Researcher: The target is a translation elongation factor EFTu/EF1A C-terminal domain-containing protein from Gammaproteobacteria, possibly just one domain of it: MYSFNDNLDVIDDKPIKIIAKVSLFKTEEGGRHTPVVGAVAFRPNHNFGSAENRNFYIGQINFEKDDLVKPGEERTVEIVFLNVRGLKELLRIGTEWRIQEGPTLIAIGEVLKVET

The starting nanobody, numbered sequentially like the target, is: QVQLVESGGGVVQAGGSLRLSCAASGSDLDIILMAWYRQAPGNVRRLVAAISDNGDIVNYEDSVRGRFTISRDNAENTVSLQMNSLKPEDTAIYYCNVVTWDDDTLDFERSWGQGTQVTVSS

Predicted starting complex, target first:
């Protein structure tokens, strides 16, 4: 069960944009079996809690459109989050978080810069 | 440029069921979140249920958990709300809401339906 409904009635139309280092786990570490294709919109689950936490945030990770990001690689990219209640307080420089596809941990994010 | 067509509202006796449907149309749609909100007389509009494009984020207001089920059909860009065990306090205007990604502005946009009345009589 996933929940953030107590936050959705307070959605700011101005998104939260950050610059983050996104580090993909290798396939043998339990990560993806295929690359992320930069030309395809990529909106995995953003989990700022433990592995047991099910309250995920929505954010699009903007890789370069001609990029192909293989398991085990990392990039510095812009992430645009849907600005819901409580998210701003989580996005501080140096914060690390779990990036998941369903329950599967595929990457770690690290906040490098928070923009307007 | 997103057009939302809601259907399925009406009048039902307490304990009954209704199924709401909302179809999204438009050019270059990239729908991230589909949701139902409701507004009872004299109250603010509140979230009822939401579902993300990959289905991993599903959310319900506490008062409807176990009675309402949100689902989406990505091929038809349609979200549905199955409402079972309806109560008089569920009486409200129900609004479809979608969040889309806009590649030109690199931002999310929210769009609202016109609303559909659900009335639950004792």
């Amino acid at each position: 069960m996933y929940s953030f409904n107590d936050n959705l009635d307070v959605i700011d139309d101005k998104p939260i944009k950050i610059i983050a280092k996104v580090s993909l786990f290798k396939t043998e570490e339990g990560g993806r079996h295929t690359p992320v294709v930069g030309a395809v919109a990529f909106r995995p689950n953003h989990n700022f809690g433990s592995a047991e936490n099910r309250n995920f945030y929505i954010g699009q990770i903007n890789f370069e459109k001609d990029d192909l990001v293989k398991p085990g690689e990392e990039r510095t990219v812009e992430i645009v989050f849907l600005n819901v209640r409580g998210l701003k307080e989580l996005l501080r420089i140096g914060t690390e978080w779990r990036i998941q596809e369903g329950p599967t941990l595929i990457a770690i994010g690290e906040v490098l810069k928070v923009e307007t | 440029q997103v057009q939302l067509v809601e259907s399925g509202g009406g009048v039902v006796q307490a304990g009954g069921s209704l199924r709401l449907s909302c179809a999204a149309s438009g050019s270059d749609l990239d729908i991230i979140l589909m949701a139902w909100y409701r507004q009872a007389p004299g109250n603010v509009r509140r979230l009822v249920a939401a579902i993300s494009d990959n289905g991993d984020i599903v959310n319900y207001e506490d008062s409807v958990r176990g009675r309402f089920t949100i689902s989406r059909d990505n091929a038809e860009n349609t979200v549905s709300l199955q409402m079972n065990s309806l109560k008089p306090e569920d009486t409200a205007i129900y609004y479809c809401n979608v969040v889309t990604w806009d590649d030109d502005t690199l931002d999310f946009e929210r769009s609202w339906g016109q609303g559909t009345q659900v009335t639950v009589s004792s």

Modeller: All structures and binding effects here are predicted by computer rather than measured.

Researcher: Can you help me understand how D56L/V99I affects recognition of the target?

Modeller: Predicted recognition suffers, so the starting design remains the running best. In the binder's CDR2, Asp56 hydrogen-bonds to target Asn45 and the backbone of Gly102. Leucine cannot make those bonds and only grazes target Tyr2, while neighbouring binder Ile57 loses target Phe56 and Ile58. In CDR3, Ile99 packs against target Val10 and Leu82, where valine just brushed Leu82. The CDR2 losses probably outweigh that gain, though the substitutions are not separated.

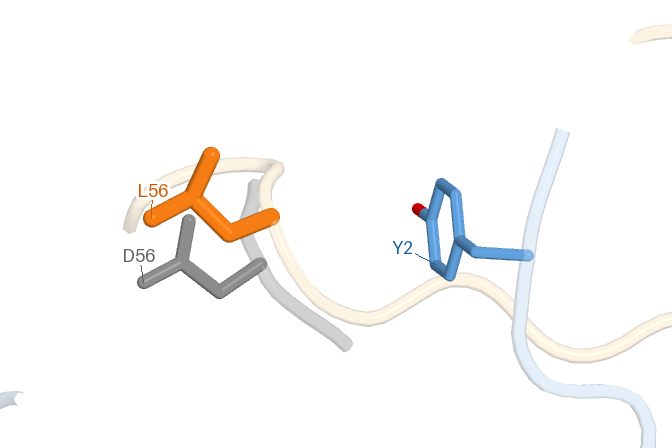
D56L near target Tyr2, with the old binder laid onto the new pose, the old side chain gray, the new one orange and target residues blue. Here and below, any dashes link polar atoms that lie close in one sampled model; the discussion ignores those that don't recur across predictions.

Researcher: Is L106K worth synthesizing if I want tighter predicted binding?

Modeller: Probably not; modelled binding looks unchanged against the running best, and it is not kept. At this CDR3 position, leucine and lysine both merely skim target Lys17 and Val80, so there seems little for the added charge to disturb.

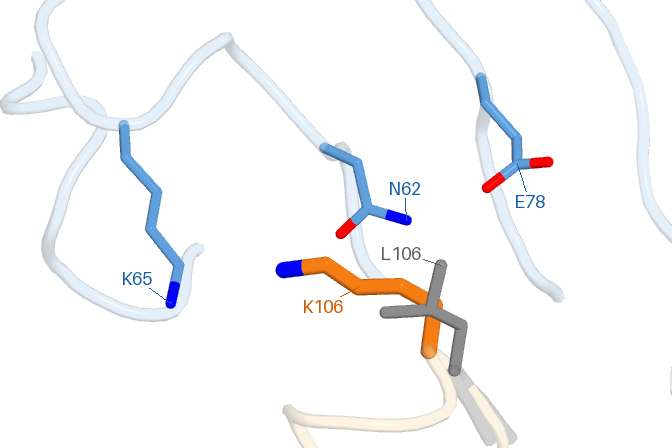
L106K with target Asn62, Lys65 and Glu78.

Researcher: Is N59D deleterious to binding?

Modeller: Yes, it is predicted to be, and it is dropped. Binder Asn59, in CDR2, lies against target Phe4 and Asn5 and hydrogen-bonds to the Asn5 backbone. Aspartate keeps only a faint contact with Phe4, and binder Asp56 loses its bond to target Asn45. Asparagine's amide can donate a hydrogen bond, whereas a carboxylate cannot, which may explain the difference.

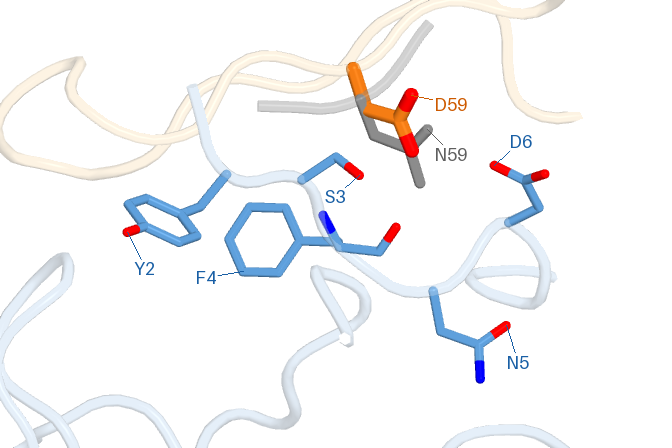
N59D with target residues Tyr2 through Asp6.

Researcher: Does D107N do anything to binding at all?

Modeller: Not really; it is predicted to be neutral, and the running best stands. Asparagine rests on target Pro15 just as this CDR3 aspartate does, so the charge looks dispensable. Binder Leu47 and Asn59 lose packing against target Leu8 and Phe4, respectively, at no evident cost.

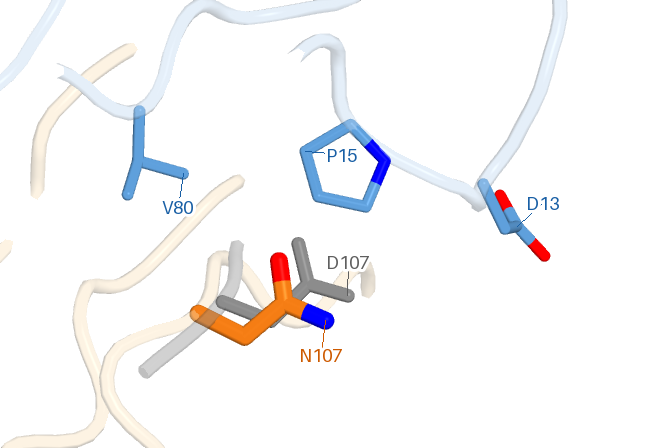
D107N with target Asp13, Pro15 and Val80.

Researcher: I'm worried D107E might wreck binding. Should I be?

Modeller: No, it seems to leave predicted binding alone, and it is not adopted. The longer glutamate trades the contact with target Pro15 for a salt bridge to Lys17. Binder Leu33 gains target Leu82, while binder Leu47 loses target Leu8. A new salt bridge need not help, perhaps because both charges are already well satisfied by water.

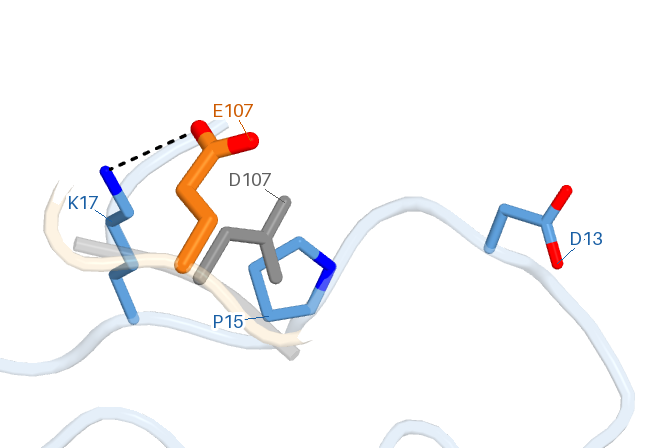
D107E with target Asp13, Pro15 and Lys17.

Researcher: Is binding diminished in the L33M/I57F variant?

Modeller: Yes, modelled binding is diminished, so both are discarded. In CDR1, Met33 meets target Phe4 instead of Leu8. In CDR2, Phe57 keeps target Phe56 and adds Tyr2 and Phe4, but gives up Ile58. Binder Phe108 gains some packing, yet binder Asp53 loses its salt bridge to target Arg43, and binder Asp56 its bond to target Asn45. The new side chains may push CDR2 away from its polar partners.

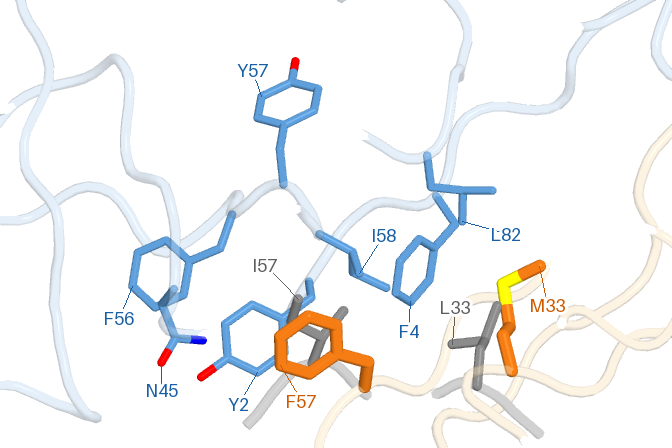
L33M/I57F with target Tyr2, Phe4, Asn45, Phe56, Ile58 and Leu82.

Researcher: What about the effect of L33Y/I57F on recognition?

Modeller: Predicted recognition suffers here too, and the running best stays. Binder Tyr33 leaves target Leu8 for Phe4, Ile58 and Leu82, while binder Phe57 spreads over target Tyr2, Phe4, Asn45 and Phe56. Despite the broader packing, the bond from binder Asp56 to target Asn45 breaks again. Phe57 is common to both rounds and may crowd that bond, but it never appears without a change at position 33.

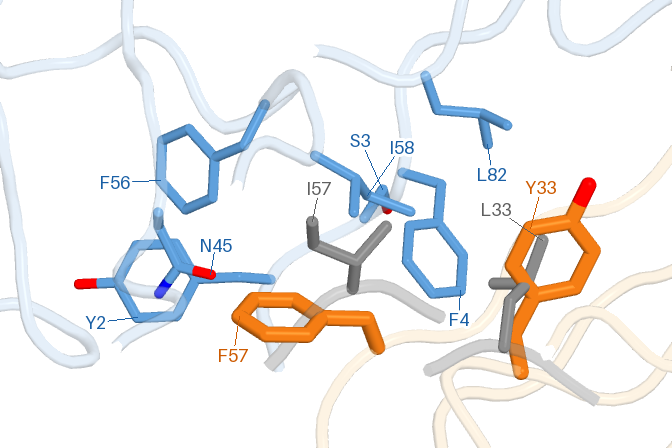
L33Y/I57F with target Tyr2, Phe4, Asn45, Phe56, Ile58 and Leu82.

Researcher: Would D107Y be worth making for tighter predicted binding?

Modeller: Probably not; computed binding looks unchanged, so it is left out. Aromatic rings often stack well on proline, but tyrosine simply takes over aspartate's contact with target Pro15. Binder Asn59 again slips off target Phe4 without apparent harm.

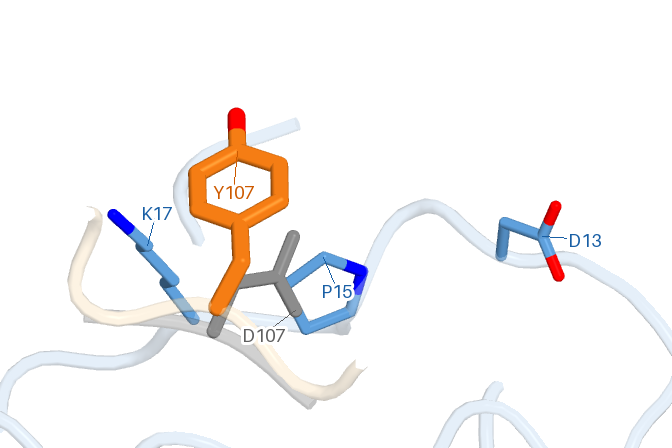
D107Y with target Asp13, Pro15 and Lys17.

Researcher: Does D107T harm binding?

Modeller: No, the prediction is neutral, and the running best is unchanged. Threonine hardly reaches target Pro15, and binder Asn59 loses its packing on target Phe4. With acidic, amide, aromatic and small side chains all faring alike, binder position 107 seems to contribute little.

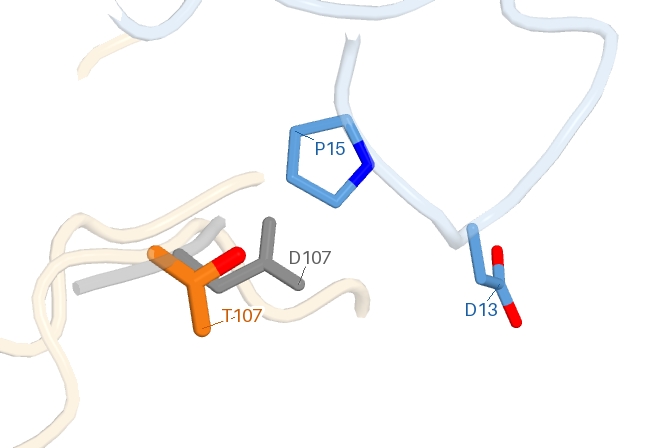
D107T with target Asp13 and Pro15.

Researcher: Does V58H make any difference to binding?

Modeller: Not really; it is modelled as neutral and is not kept. Binder Val58, in CDR2, only brushes target Tyr2, and histidine only brushes Leu8. Binder Asn59 stops packing against target Asn5, apparently harmlessly. Unlike its neighbours, this position looks peripheral.

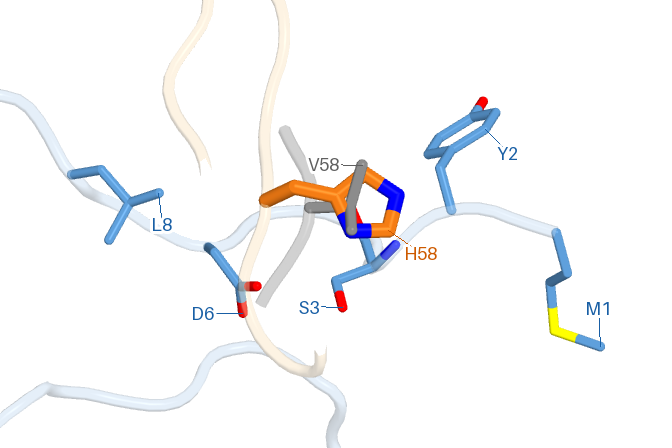
V58H with target Met1, Tyr2, Ser3, Asp6 and Leu8.

Researcher: Should I worry that I32V might wreck binding?

Modeller: No, it is expected to enhance it, and this variant becomes the running best. Valine is one methylene smaller than isoleucine and preserves this CDR1 position's packing against target Arg43. In CDR3, binder Trp101 gains a contact with target Asn62. The smaller side chain may let the loops settle more comfortably, though the local contacts do not explain the gain.

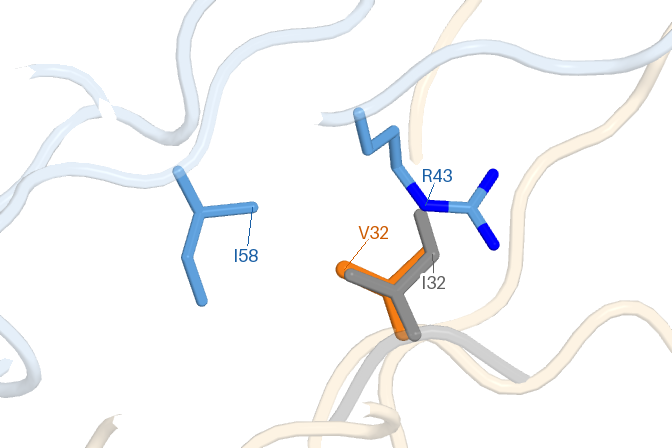
I32V with target Arg43 and Ile58.

Researcher: With I32V carried forward, is binding diminished by L106F/F108K?

Modeller: Yes, predicted binding is diminished, and the pair is rejected. Binder Phe108 packs against a hydrophobic patch of target Val80, Phe81 and Leu82, whereas lysine finds no lasting contact. Binder Phe106 takes up target Pro15, which binder Asp107 loses. The pose shifts, separating binder Trp101 from target Asn62 and binder Asp103 from its salt-bridge partner, target Lys65. Replacing an aromatic anchor with a charge is the likelier cause, although it is not isolated.

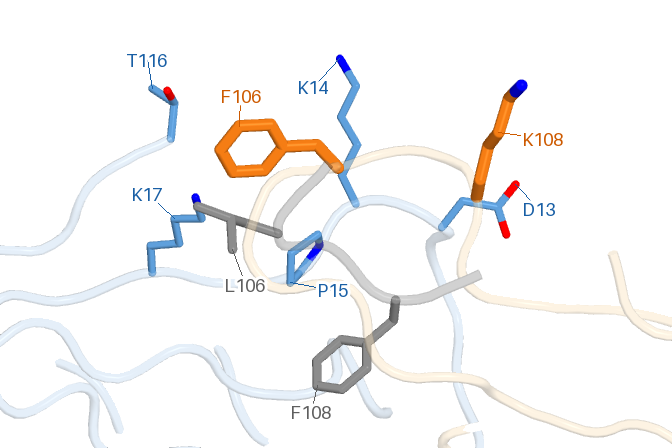
L106F/F108K with target Asp13, Lys14, Pro15 and Lys17, the old binder laid onto the new pose.

Researcher: Could you explain how N54D affects recognition?

Modeller: Recognition is predicted to suffer, so Asn54 stays. In the running best, this CDR2 residue hydrogen-bonds to target Asn45. Aspartate holds no stable contact, and binder Asp56 loses Asn45 too. Binder Ile57 moves from target Phe56 to Phe4, and a new bond from framework Tyr37 to the target's Leu8 backbone does not compensate. Another negative charge between binder Asp53 and Asp56 may distort the loop through repulsion.

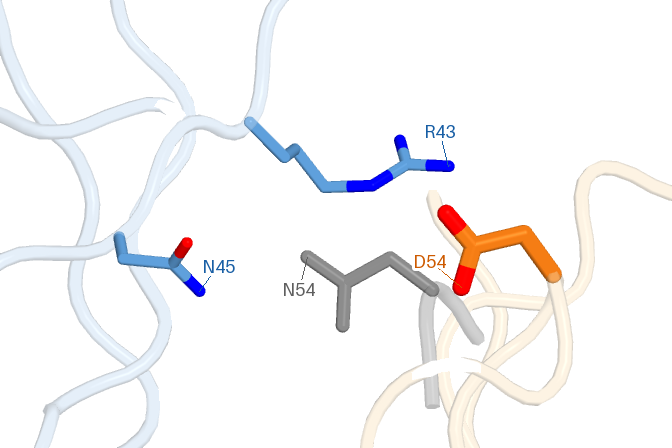
N54D with target Arg43 and Asn45.

Researcher: Is D56H/D107M worth synthesizing for tighter predicted binding?

Modeller: No, it probably binds worse, going by the model, and it is set aside. Binder His56 loses aspartate's hydrogen bond and packing with target Asn45, and binder Ile57 loses target Ile58. Binder Met107 keeps target Pro15 and adds Lys17. Since position 107 tolerates every single substitution tried, suspicion falls on position 56, where neither leucine nor histidine reproduces aspartate's contacts.

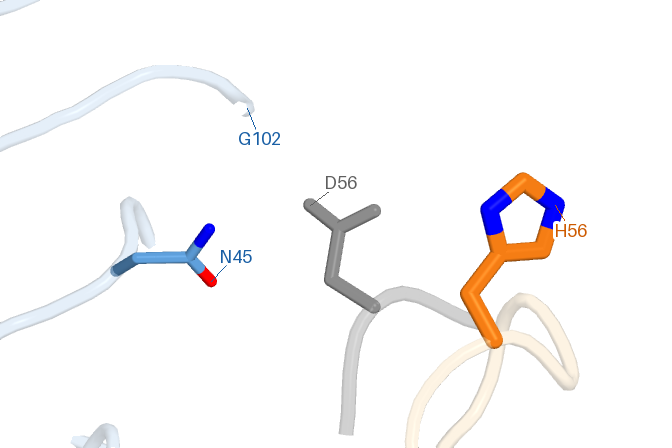
D56H with target Asn45 and Gly102.

Researcher: Is I31G/I51R deleterious to binding?

Modeller: No, it is computed to be neutral, and neither is carried forward. Ile31 in CDR1 just grazes target Arg43, and Ile51 in CDR2 just grazes target Leu8. Neither replacement makes a persistent contact, while binder Leu33 gains target Ile58. These drastic changes presumably matter little because both positions contribute so little contact.

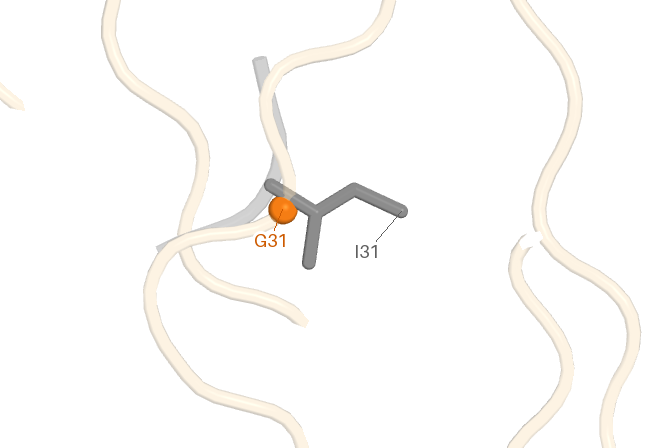
I31G, with no target residue close enough to be drawn.

Researcher: Does G55L/L106K do anything to binding?

Modeller: Yes, it strengthens predicted binding, and the variant becomes the running best. Neither glycine nor leucine at CDR2 position 55 has a stable target contact. Binder Lys106 sits near target Lys65, a like-charge pairing that should be unfavorable, where leucine skimmed Lys17 and Val80. The gains are indirect: binder Asp56 regains the target's Gly102 backbone, binder Leu33 packs on target Ile58, and framework Arg65 meets target Tyr2. Leucine may restrain CDR2 in a useful shape. L106K alone looks neutral, but that round lacks I32V, and G55L never appears alone, so the credit belongs to the pair.

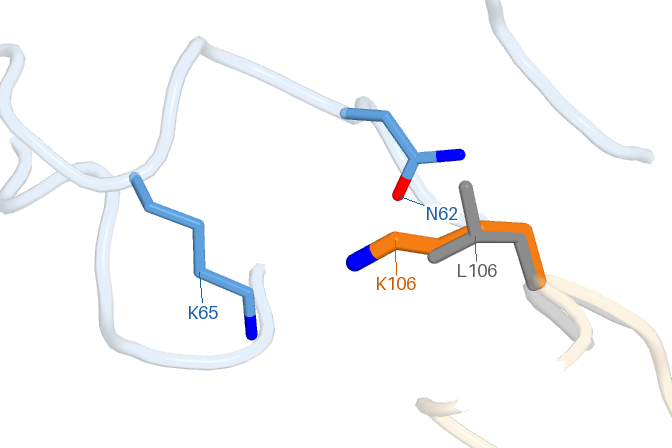
L106K with target Asn62 and Lys65.

Researcher: Which design is best overall?

Modeller: The one carrying I32V/G55L/L106K. It is predicted to be far better than the start, with a confidently modelled interface: QVQLVESGGGVVQAGGSLRLSCAASGSDLDIVLMAWYRQAPGNVRRLVAAISDNLDIVNYEDSVRGRFTISRDNAENTVSLQMNSLKPEDTAIYYCNVVTWDDDTKDFERSWGQGTQVTVSS

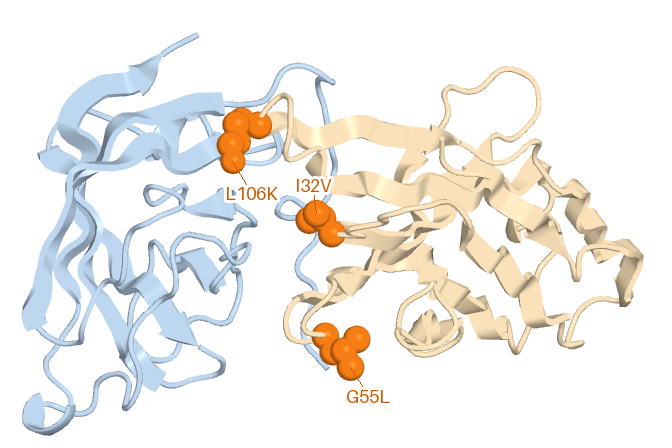
The whole final complex, with the target pale blue, the binder pale orange and side chains that differ from the start as orange spheres.

Researcher: What does this target want from a binder?

Modeller: The predictions favor a precise polar fit around target Asn45, supplied by binder Asn54 and Asp56. Every variant that loses the bond between Asp56 and Asn45 fares worse. Target Arg43 pairs with the acidic binder residues Asp30 and Asp53, and valine is favored over isoleucine beside it at position 32. Binder Asn59 provides a neutral amide for the target backbone at Phe4 and Asn5.

The predictions also favor keeping the hydrophobic contacts: aliphatic Leu33 and Ile57 on the binder against target Leu8, Phe56 and Ile58, and aromatic Trp101 and Phe108 around target Val80. Binder Leu55 and Lys106 are favored together, while positions 31, 51, 58 and 107 look permissive.

They argue against acids at binder positions 54 and 59, replacing Asp56, and probably bulk at 57 or a charge at 108. For this target, extra packing is not predicted to pay when it costs CDR2 its hydrogen bonds.